The target is UPF0102 protein D6706_17615, from Chloroflexota.

Target sequence: MKHLNKRPKKSNKRGHQKKLGAWGESLAATHLKAKGYTILARNWRCAVGEIDLVAQVGETVVFVEVKTRRGRGYGTPEEGITRRKAQQLWQLAEMYLAEHELGDVDWQIDLVAVELDEQGKLLRCEHVPNVVWGW

Starting antibody Fv, with its heavy (H:) and light (L:) chains each numbered sequentially: VH: QVQLVQSGAEVKKPGASVKVSCKASGYTFTDYYIHWVRQAPGQGLEWMGYIVPLTGTTKYAQNFQDRVTMTRDTSISTAYMELSRLRSDDTAVYYCAREGRYGGRYRGTDYWGQGTTVTVSS VL: DIVMSQSPSSLSASVGDRVTITCKSSQSLLNSLSNINKLAWYQQKPGKSPKLLIYWASTRESGVPDRFSGSGSGTDFTLTISSLQPEDFATYYCQQYKSGYTFGQGTKLEIK

All structures and binding effects described here are computed predictions, and none has been measured.

## Mutant 1: L:K38→Y

The edit L:K38→Y, in CDR-L1, is predicted to be deleterious relative to the starting design. The original lysine forms a salt bridge with D106, in a loop of the target. Tyrosine can donate a hydrogen bond but offers no positive charge, so loss of the ion pair is a plausible cause. The mutant cannot be placed reliably on the target, and the starting design remains the running best.

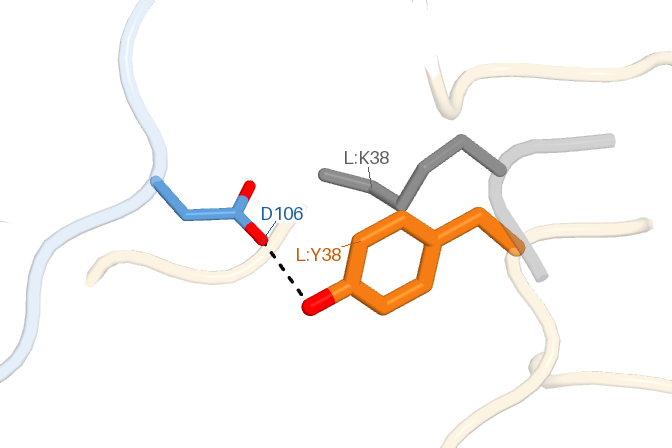
L:K38→Y beside target D106, with the old side chain in gray, the new one in orange and target residues in blue. These views use one predicted model apiece and draw its polar contacts as dashes; the description keeps to bonds found in a majority of the models.

## Mutant 2: L:G100→D

Predicted affinity falls with L:G100→D, in CDR-L3, and the edit is dropped. The glycine has no persistent contact with the target, and the position of the aspartate is uncertain, so contacts do not explain the result. An added carboxylate may be repelled by nearby target D104, or the binder loop may need the flexibility of glycine.

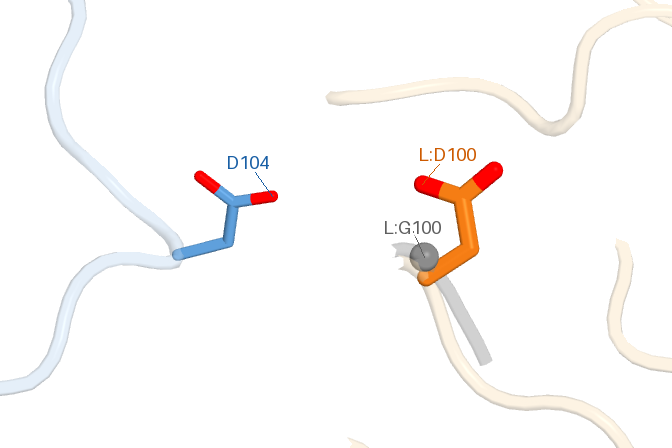
L:G100→D shown with target D104.

## Mutant 3: H:K59→S

The calculation disfavors H:K59→S, in CDR-H2. The lysine lies against target D104 and forms a salt bridge with it. Although the mutant yields no dependable structure of the complex, a short, neutral serine would be expected to lack both the reach and the charge for this pairing. The lysine is retained.

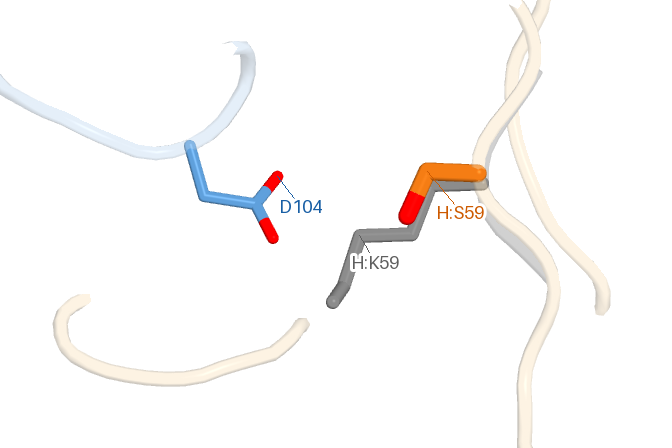
H:K59→S shown with target D104.

## Mutant 4: H:G103→L

With H:G103→L, in CDR-H3, the antibody is less likely to bind, by the model. The glycine makes a main-chain hydrogen bond to the backbone of target W133, which requires the two chains to approach closely. A branched leucine could obstruct that approach or alter the loop conformation, though the mutant's binding geometry is unresolved. The edit is not kept.

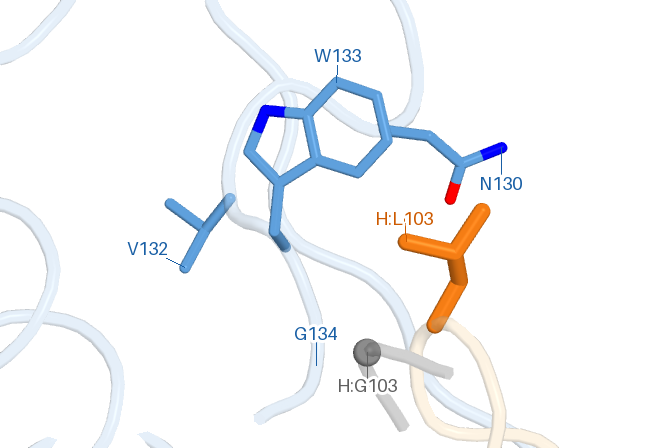
H:G103→L among target N130, V132, W133 and G134.

## Mutant 5: H:R101→H

The CDR-H3 edit H:R101→H is computed to be unfavorable. Arginine rests against W90, on a target helix, and its long side chain and flat, charged tip are generally well suited to an indole ring. Histidine is shorter and mostly uncharged, so it may not reproduce this packing. No trustworthy pose is available to test the idea, and arginine stays.

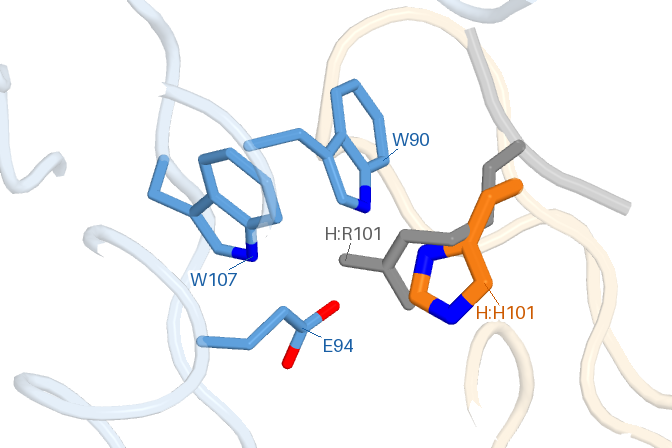
H:R101→H near target W90, E94 and W107.

## Mutant 6: H:G104→F

H:G104→F, also in CDR-H3, lowers predicted affinity and is set aside. The backbone of this glycine is hydrogen-bonded to the backbone of W107, in a target strand. The model does not settle on an arrangement for the phenylalanine mutant. One reading is that the close pairing of main chains leaves little room for a side chain, even with aromatic target residues nearby.

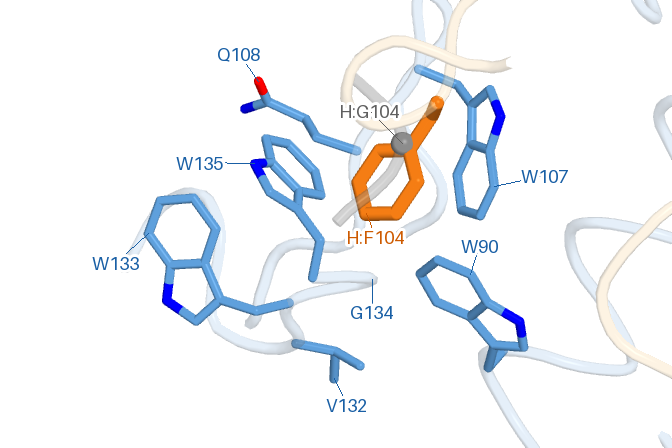
H:G104→F with surrounding target residues, including W90, W107, Q108 and W133.

## Mutant 7: H:R105→D

H:R105→D is disfavored by the calculation, leaving the running best unchanged. In the starting CDR-H3, the arginine hydrogen-bonds to Q108 on the target strand, whereas the contacts of the aspartate cannot be assigned with confidence. Aspartate may be too short to reach the glutamine, and it would also bring a negative charge close to target D106.

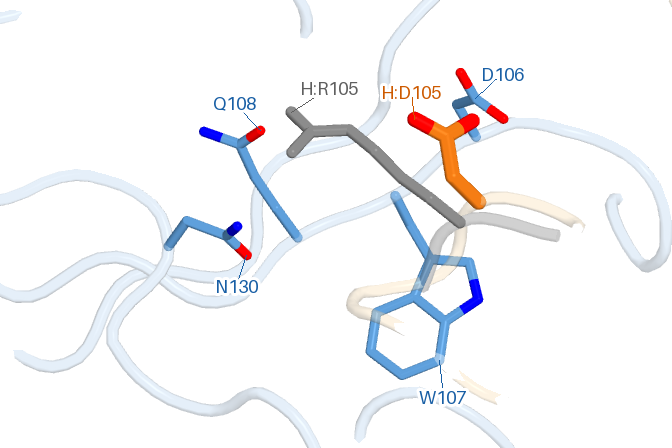
H:R105→D laid onto the earlier design's pose, with target D106, W107, Q108 and N130.

## Mutant 8: H:G104→Y

The edit H:G104→Y is predicted to be deleterious. As with phenylalanine, no reliable complex emerges, so the fate of the glycine's backbone bond to target W107 is unknown. Adding a hydroxyl to the ring does not rescue the substitution, which is consistent with a constraint on space or backbone shape. Glycine is retained.

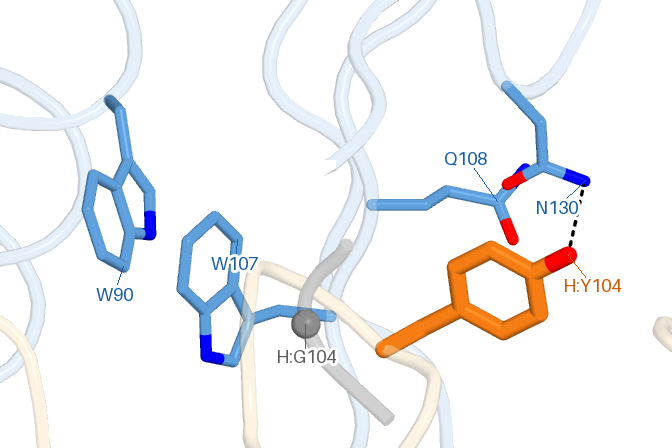
H:G104→Y among target W90, W107, Q108 and N130.

## Mutant 9: L:Y101→M

The model rates L:Y101→M, in CDR-L3, as less likely to bind than the starting design, and it is not carried forward. The tyrosine sits against target D104. A flexible methionine may replace the broad, rigid ring poorly, either at that contact or in supporting neighboring binder loops, but the mutant's placement is too uncertain to distinguish these possibilities.

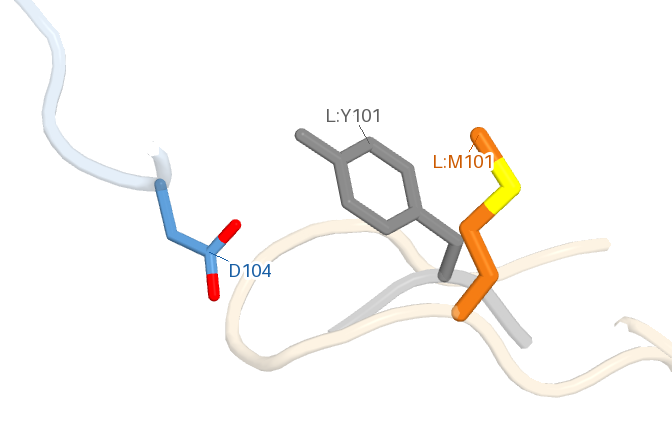
L:Y101→M beside target D104.

## Mutant 10: L:L33→H

Predicted affinity rises with L:L33→H, in CDR-L1, and this mutant becomes the running best. Leucine touches two target strand residues, V57 and T60, while histidine keeps only the contact with V57. The contacts therefore do not account for the gain. Possibly a ring that can pack while tolerating water suits this partly polar surface better than a purely aliphatic side chain.

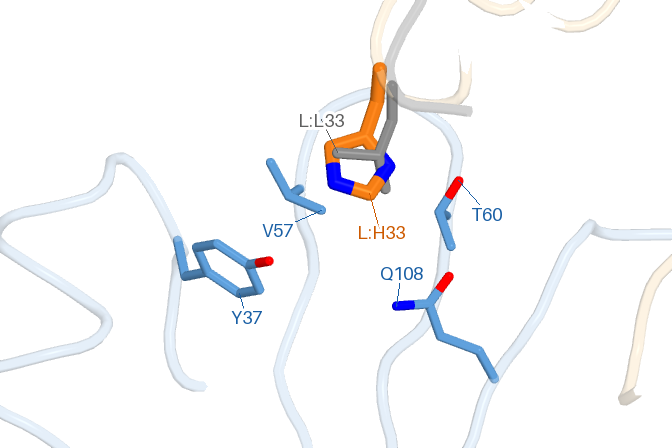
L:L33→H with target Y37, V57, T60 and Q108.

## Mutant 11: L:K38→I

Made on the design carrying L:H33, the edit L:K38→I is computed to be strongly unfavorable and is discarded. Isoleucine cannot form the lysine's salt bridge with target D106, and the mutant has no well-defined binding mode. Since both an aromatic and an aliphatic replacement fare worse than lysine, the positive charge is probably what this position contributes.

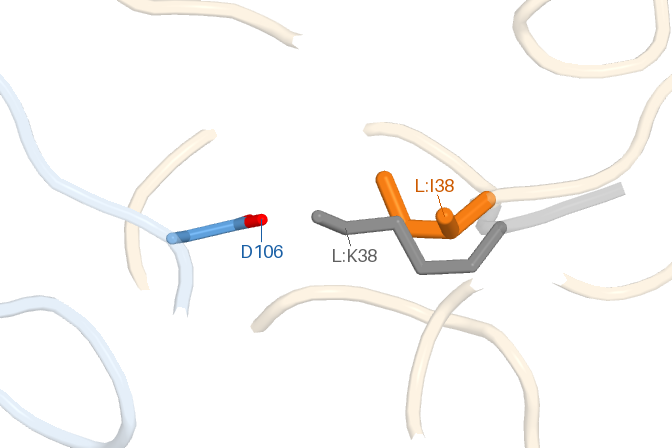
L:K38→I laid onto the earlier design's pose, with target D106.

## Mutant 12: H:Y102→E

H:Y102→E, in CDR-H3, is disfavored by the calculation. Glutamate still lies against target W133, as tyrosine does, and H:T57 gains a contact with target A98. The difference may lie in the quality of the packing, since a carboxylate is generally a poorer partner for tryptophan than an aromatic ring and is costly to withdraw from water. The running best keeps its tyrosine.

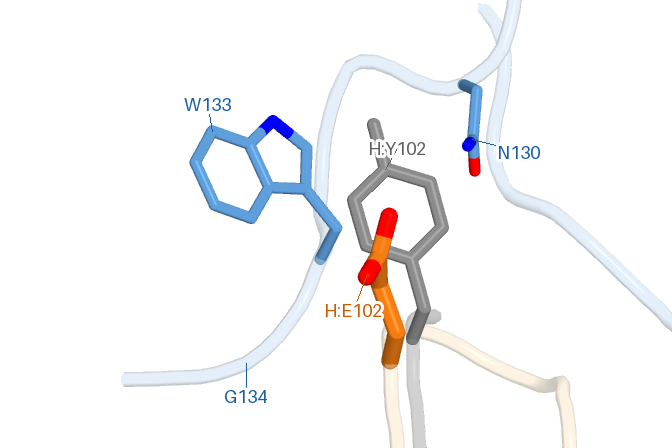
H:Y102→E near target N130, W133 and G134.

## Mutant 13: H:G104→S

Predicted affinity falls sharply with H:G104→S, and the edit is rejected. Serine packs against target W107 and hydrogen-bonds to its backbone, but these interactions replace the direct bond between the two main chains. That so small a side chain carries so large a penalty suggests that the pairing depends on a spacing or conformation available only to glycine.

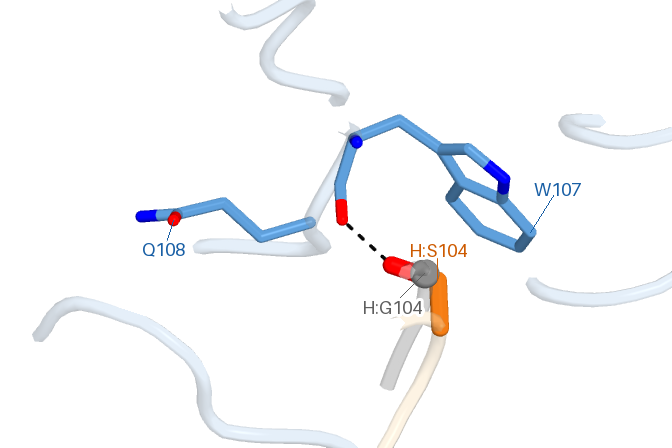
H:G104→S beside target W107 and Q108.

## Mutant 14: H:R105→Y

The edit H:R105→Y is predicted to be beneficial. Like arginine, tyrosine hydrogen-bonds to target Q108, and it additionally packs against target D106 and Q108. Elsewhere, L:K38 gains packing with target D106, while H:D31 loses its hydrogen bond to target W135.

Taken with the aspartate mutant, this suggests that the position needs reach and a hydrogen-bonding group more than a positive charge, and that a ring adds useful contact surface. H:Y105 joins L:H33 in the running best.

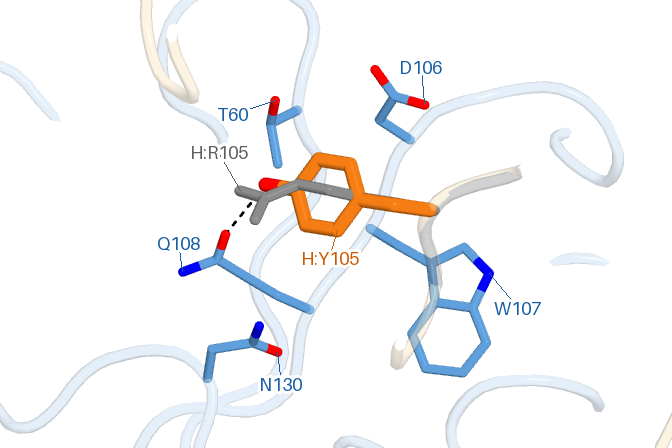
H:R105→Y with target T60, D106, W107, Q108 and N130.

## Mutant 15: H:Y106→K

The calculation favors H:Y106→K, at the adjacent CDR-H3 position. The tyrosine only grazes target D106. Lysine hydrogen-bonds to the backbone of target G103, lies along target D104 and uses its own backbone to hydrogen-bond with target D106. A flexible, positive side chain plausibly suits this acidic loop, although no salt bridge is seen for it.

The surrounding interface also adjusts. H:D31 recovers its bond to target W135, H:Y33 packs against target G103 and H:Y105 reaches target T60, while H:Y50 gives up its hydrogen bonds to the backbone of target G103 and D104. The predicted gain may reflect this whole rearrangement, and the edit is carried forward.

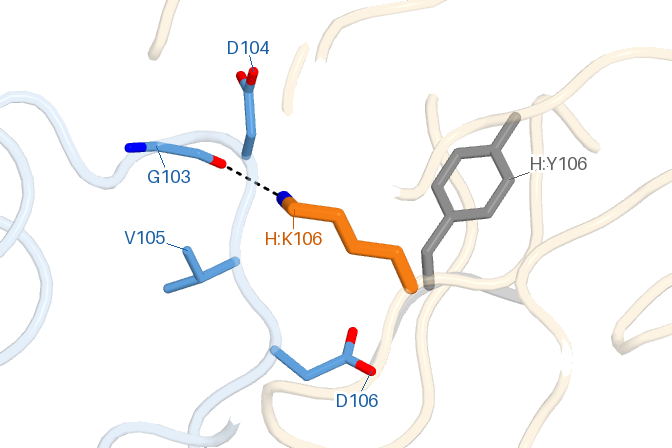
H:Y106→K alongside target G103, D104, V105 and D106.

## Mutant 16: H:G104→D

With H:G104→D, the design is far less likely to bind, by the model, than the running best. The main-chain bond to target W107 disappears, and aspartate makes only glancing contact with target W107 and N130. The neighboring backbone bond between H:G103 and target W133 is also lost, as are the contacts of H:D31 with target W135 and H:Y105 with target T60. A new hydrogen bond from H:K106 to the backbone of target D104 evidently does not compensate. The edit appears to unseat this part of CDR-H3 and is not adopted.

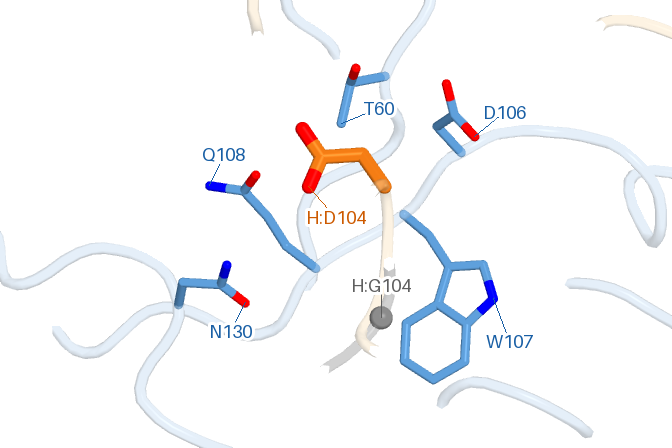
H:G104→D, with the old binder laid onto the new pose, near target T60, D106, W107, Q108 and N130.

## Mutant 17: H:G104→N

H:G104→N is predicted to be strongly deleterious, so the running best stands. Asparagine packs against target W90, W107 and Q108 and hydrogen-bonds to the backbone of W107. However, both main-chain pairings, with target W107 and W133, are lost, along with the H:D31 bond to target W135 and the H:Y105 contact with target T60. Aromatic, small, acidic and amide replacements all fare worse than glycine, which implies that new side-chain contacts here cannot make up for the backbone geometry they disturb.

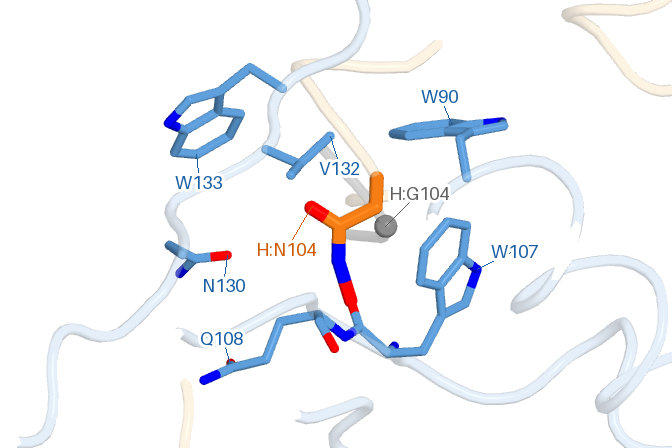
H:G104→N among target W90, W107, Q108, N130, V132 and W133.

## The resulting design and the target's preferences

The best design overall is mutant 15, which carries L:L33→H + H:R105→Y + H:Y106→K. It is computed to be far more favorable than the starting antibody, and its interface is predicted with confidence.

Final sequence: VH: QVQLVQSGAEVKKPGASVKVSCKASGYTFTDYYIHWVRQAPGQGLEWMGYIVPLTGTTKYAQNFQDRVTMTRDTSISTAYMELSRLRSDDTAVYYCAREGRYGGYKRGTDYWGQGTTVTVSS VL: DIVMSQSPSSLSASVGDRVTITCKSSQSLLNSHSNINKLAWYQQKPGKSPKLLIYWASTRESGVPDRFSGSGSGTDFTLTISSLQPEDFATYYCQQYKSGYTFGQGTKLEIK

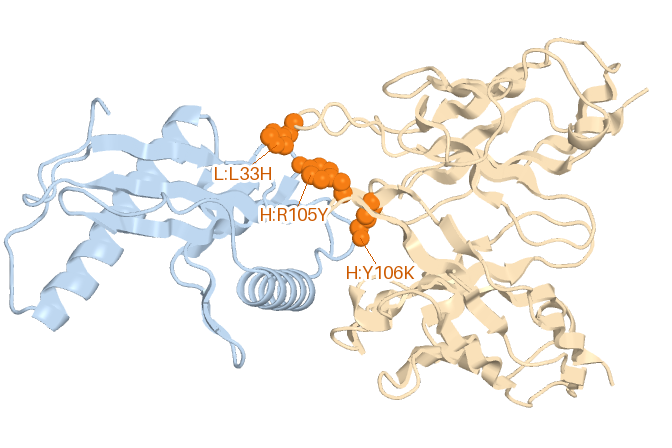
The whole final complex, with the target in pale blue, the binder in pale orange and the side chains that differ from the start as orange spheres.

The predictions favor a binder whose CDR-H3 meets the target backbone directly, with glycines at H:103 and H:104 pairing with target W133 and W107, respectively. Beside them, large side chains with flat groups suit the target's tryptophans: H:R101 against W90 and H:Y102 against W133. At H:105, the preferred residue is tyrosine, which combines packing with a hydrogen bond to target Q108.

Around the target's acidic loop, the predictions favor long, positive side chains. H:K59 pairs with target D104, L:K38 pairs with target D106, and H:K106 engages the same loop through packing and hydrogen bonds. Histidine is preferred to leucine at L:33, where it touches both target V57 and T60 in the final complex. Further contacts, untested by any edit, come from H:Y33, H:L54, H:T55 and H:T57 along the target helix spanning Q91 to A98, and from a salt bridge between L:K98 and target E59.

The calculations argue against removing the lysines that pair with the target's aspartates, introducing acids at L:100, H:102 or H:105, and exchanging H:R101 for histidine or L:Y101 for methionine. Most consistently, they favor leaving H:104 as glycine, even when a side chain there appears to add contacts.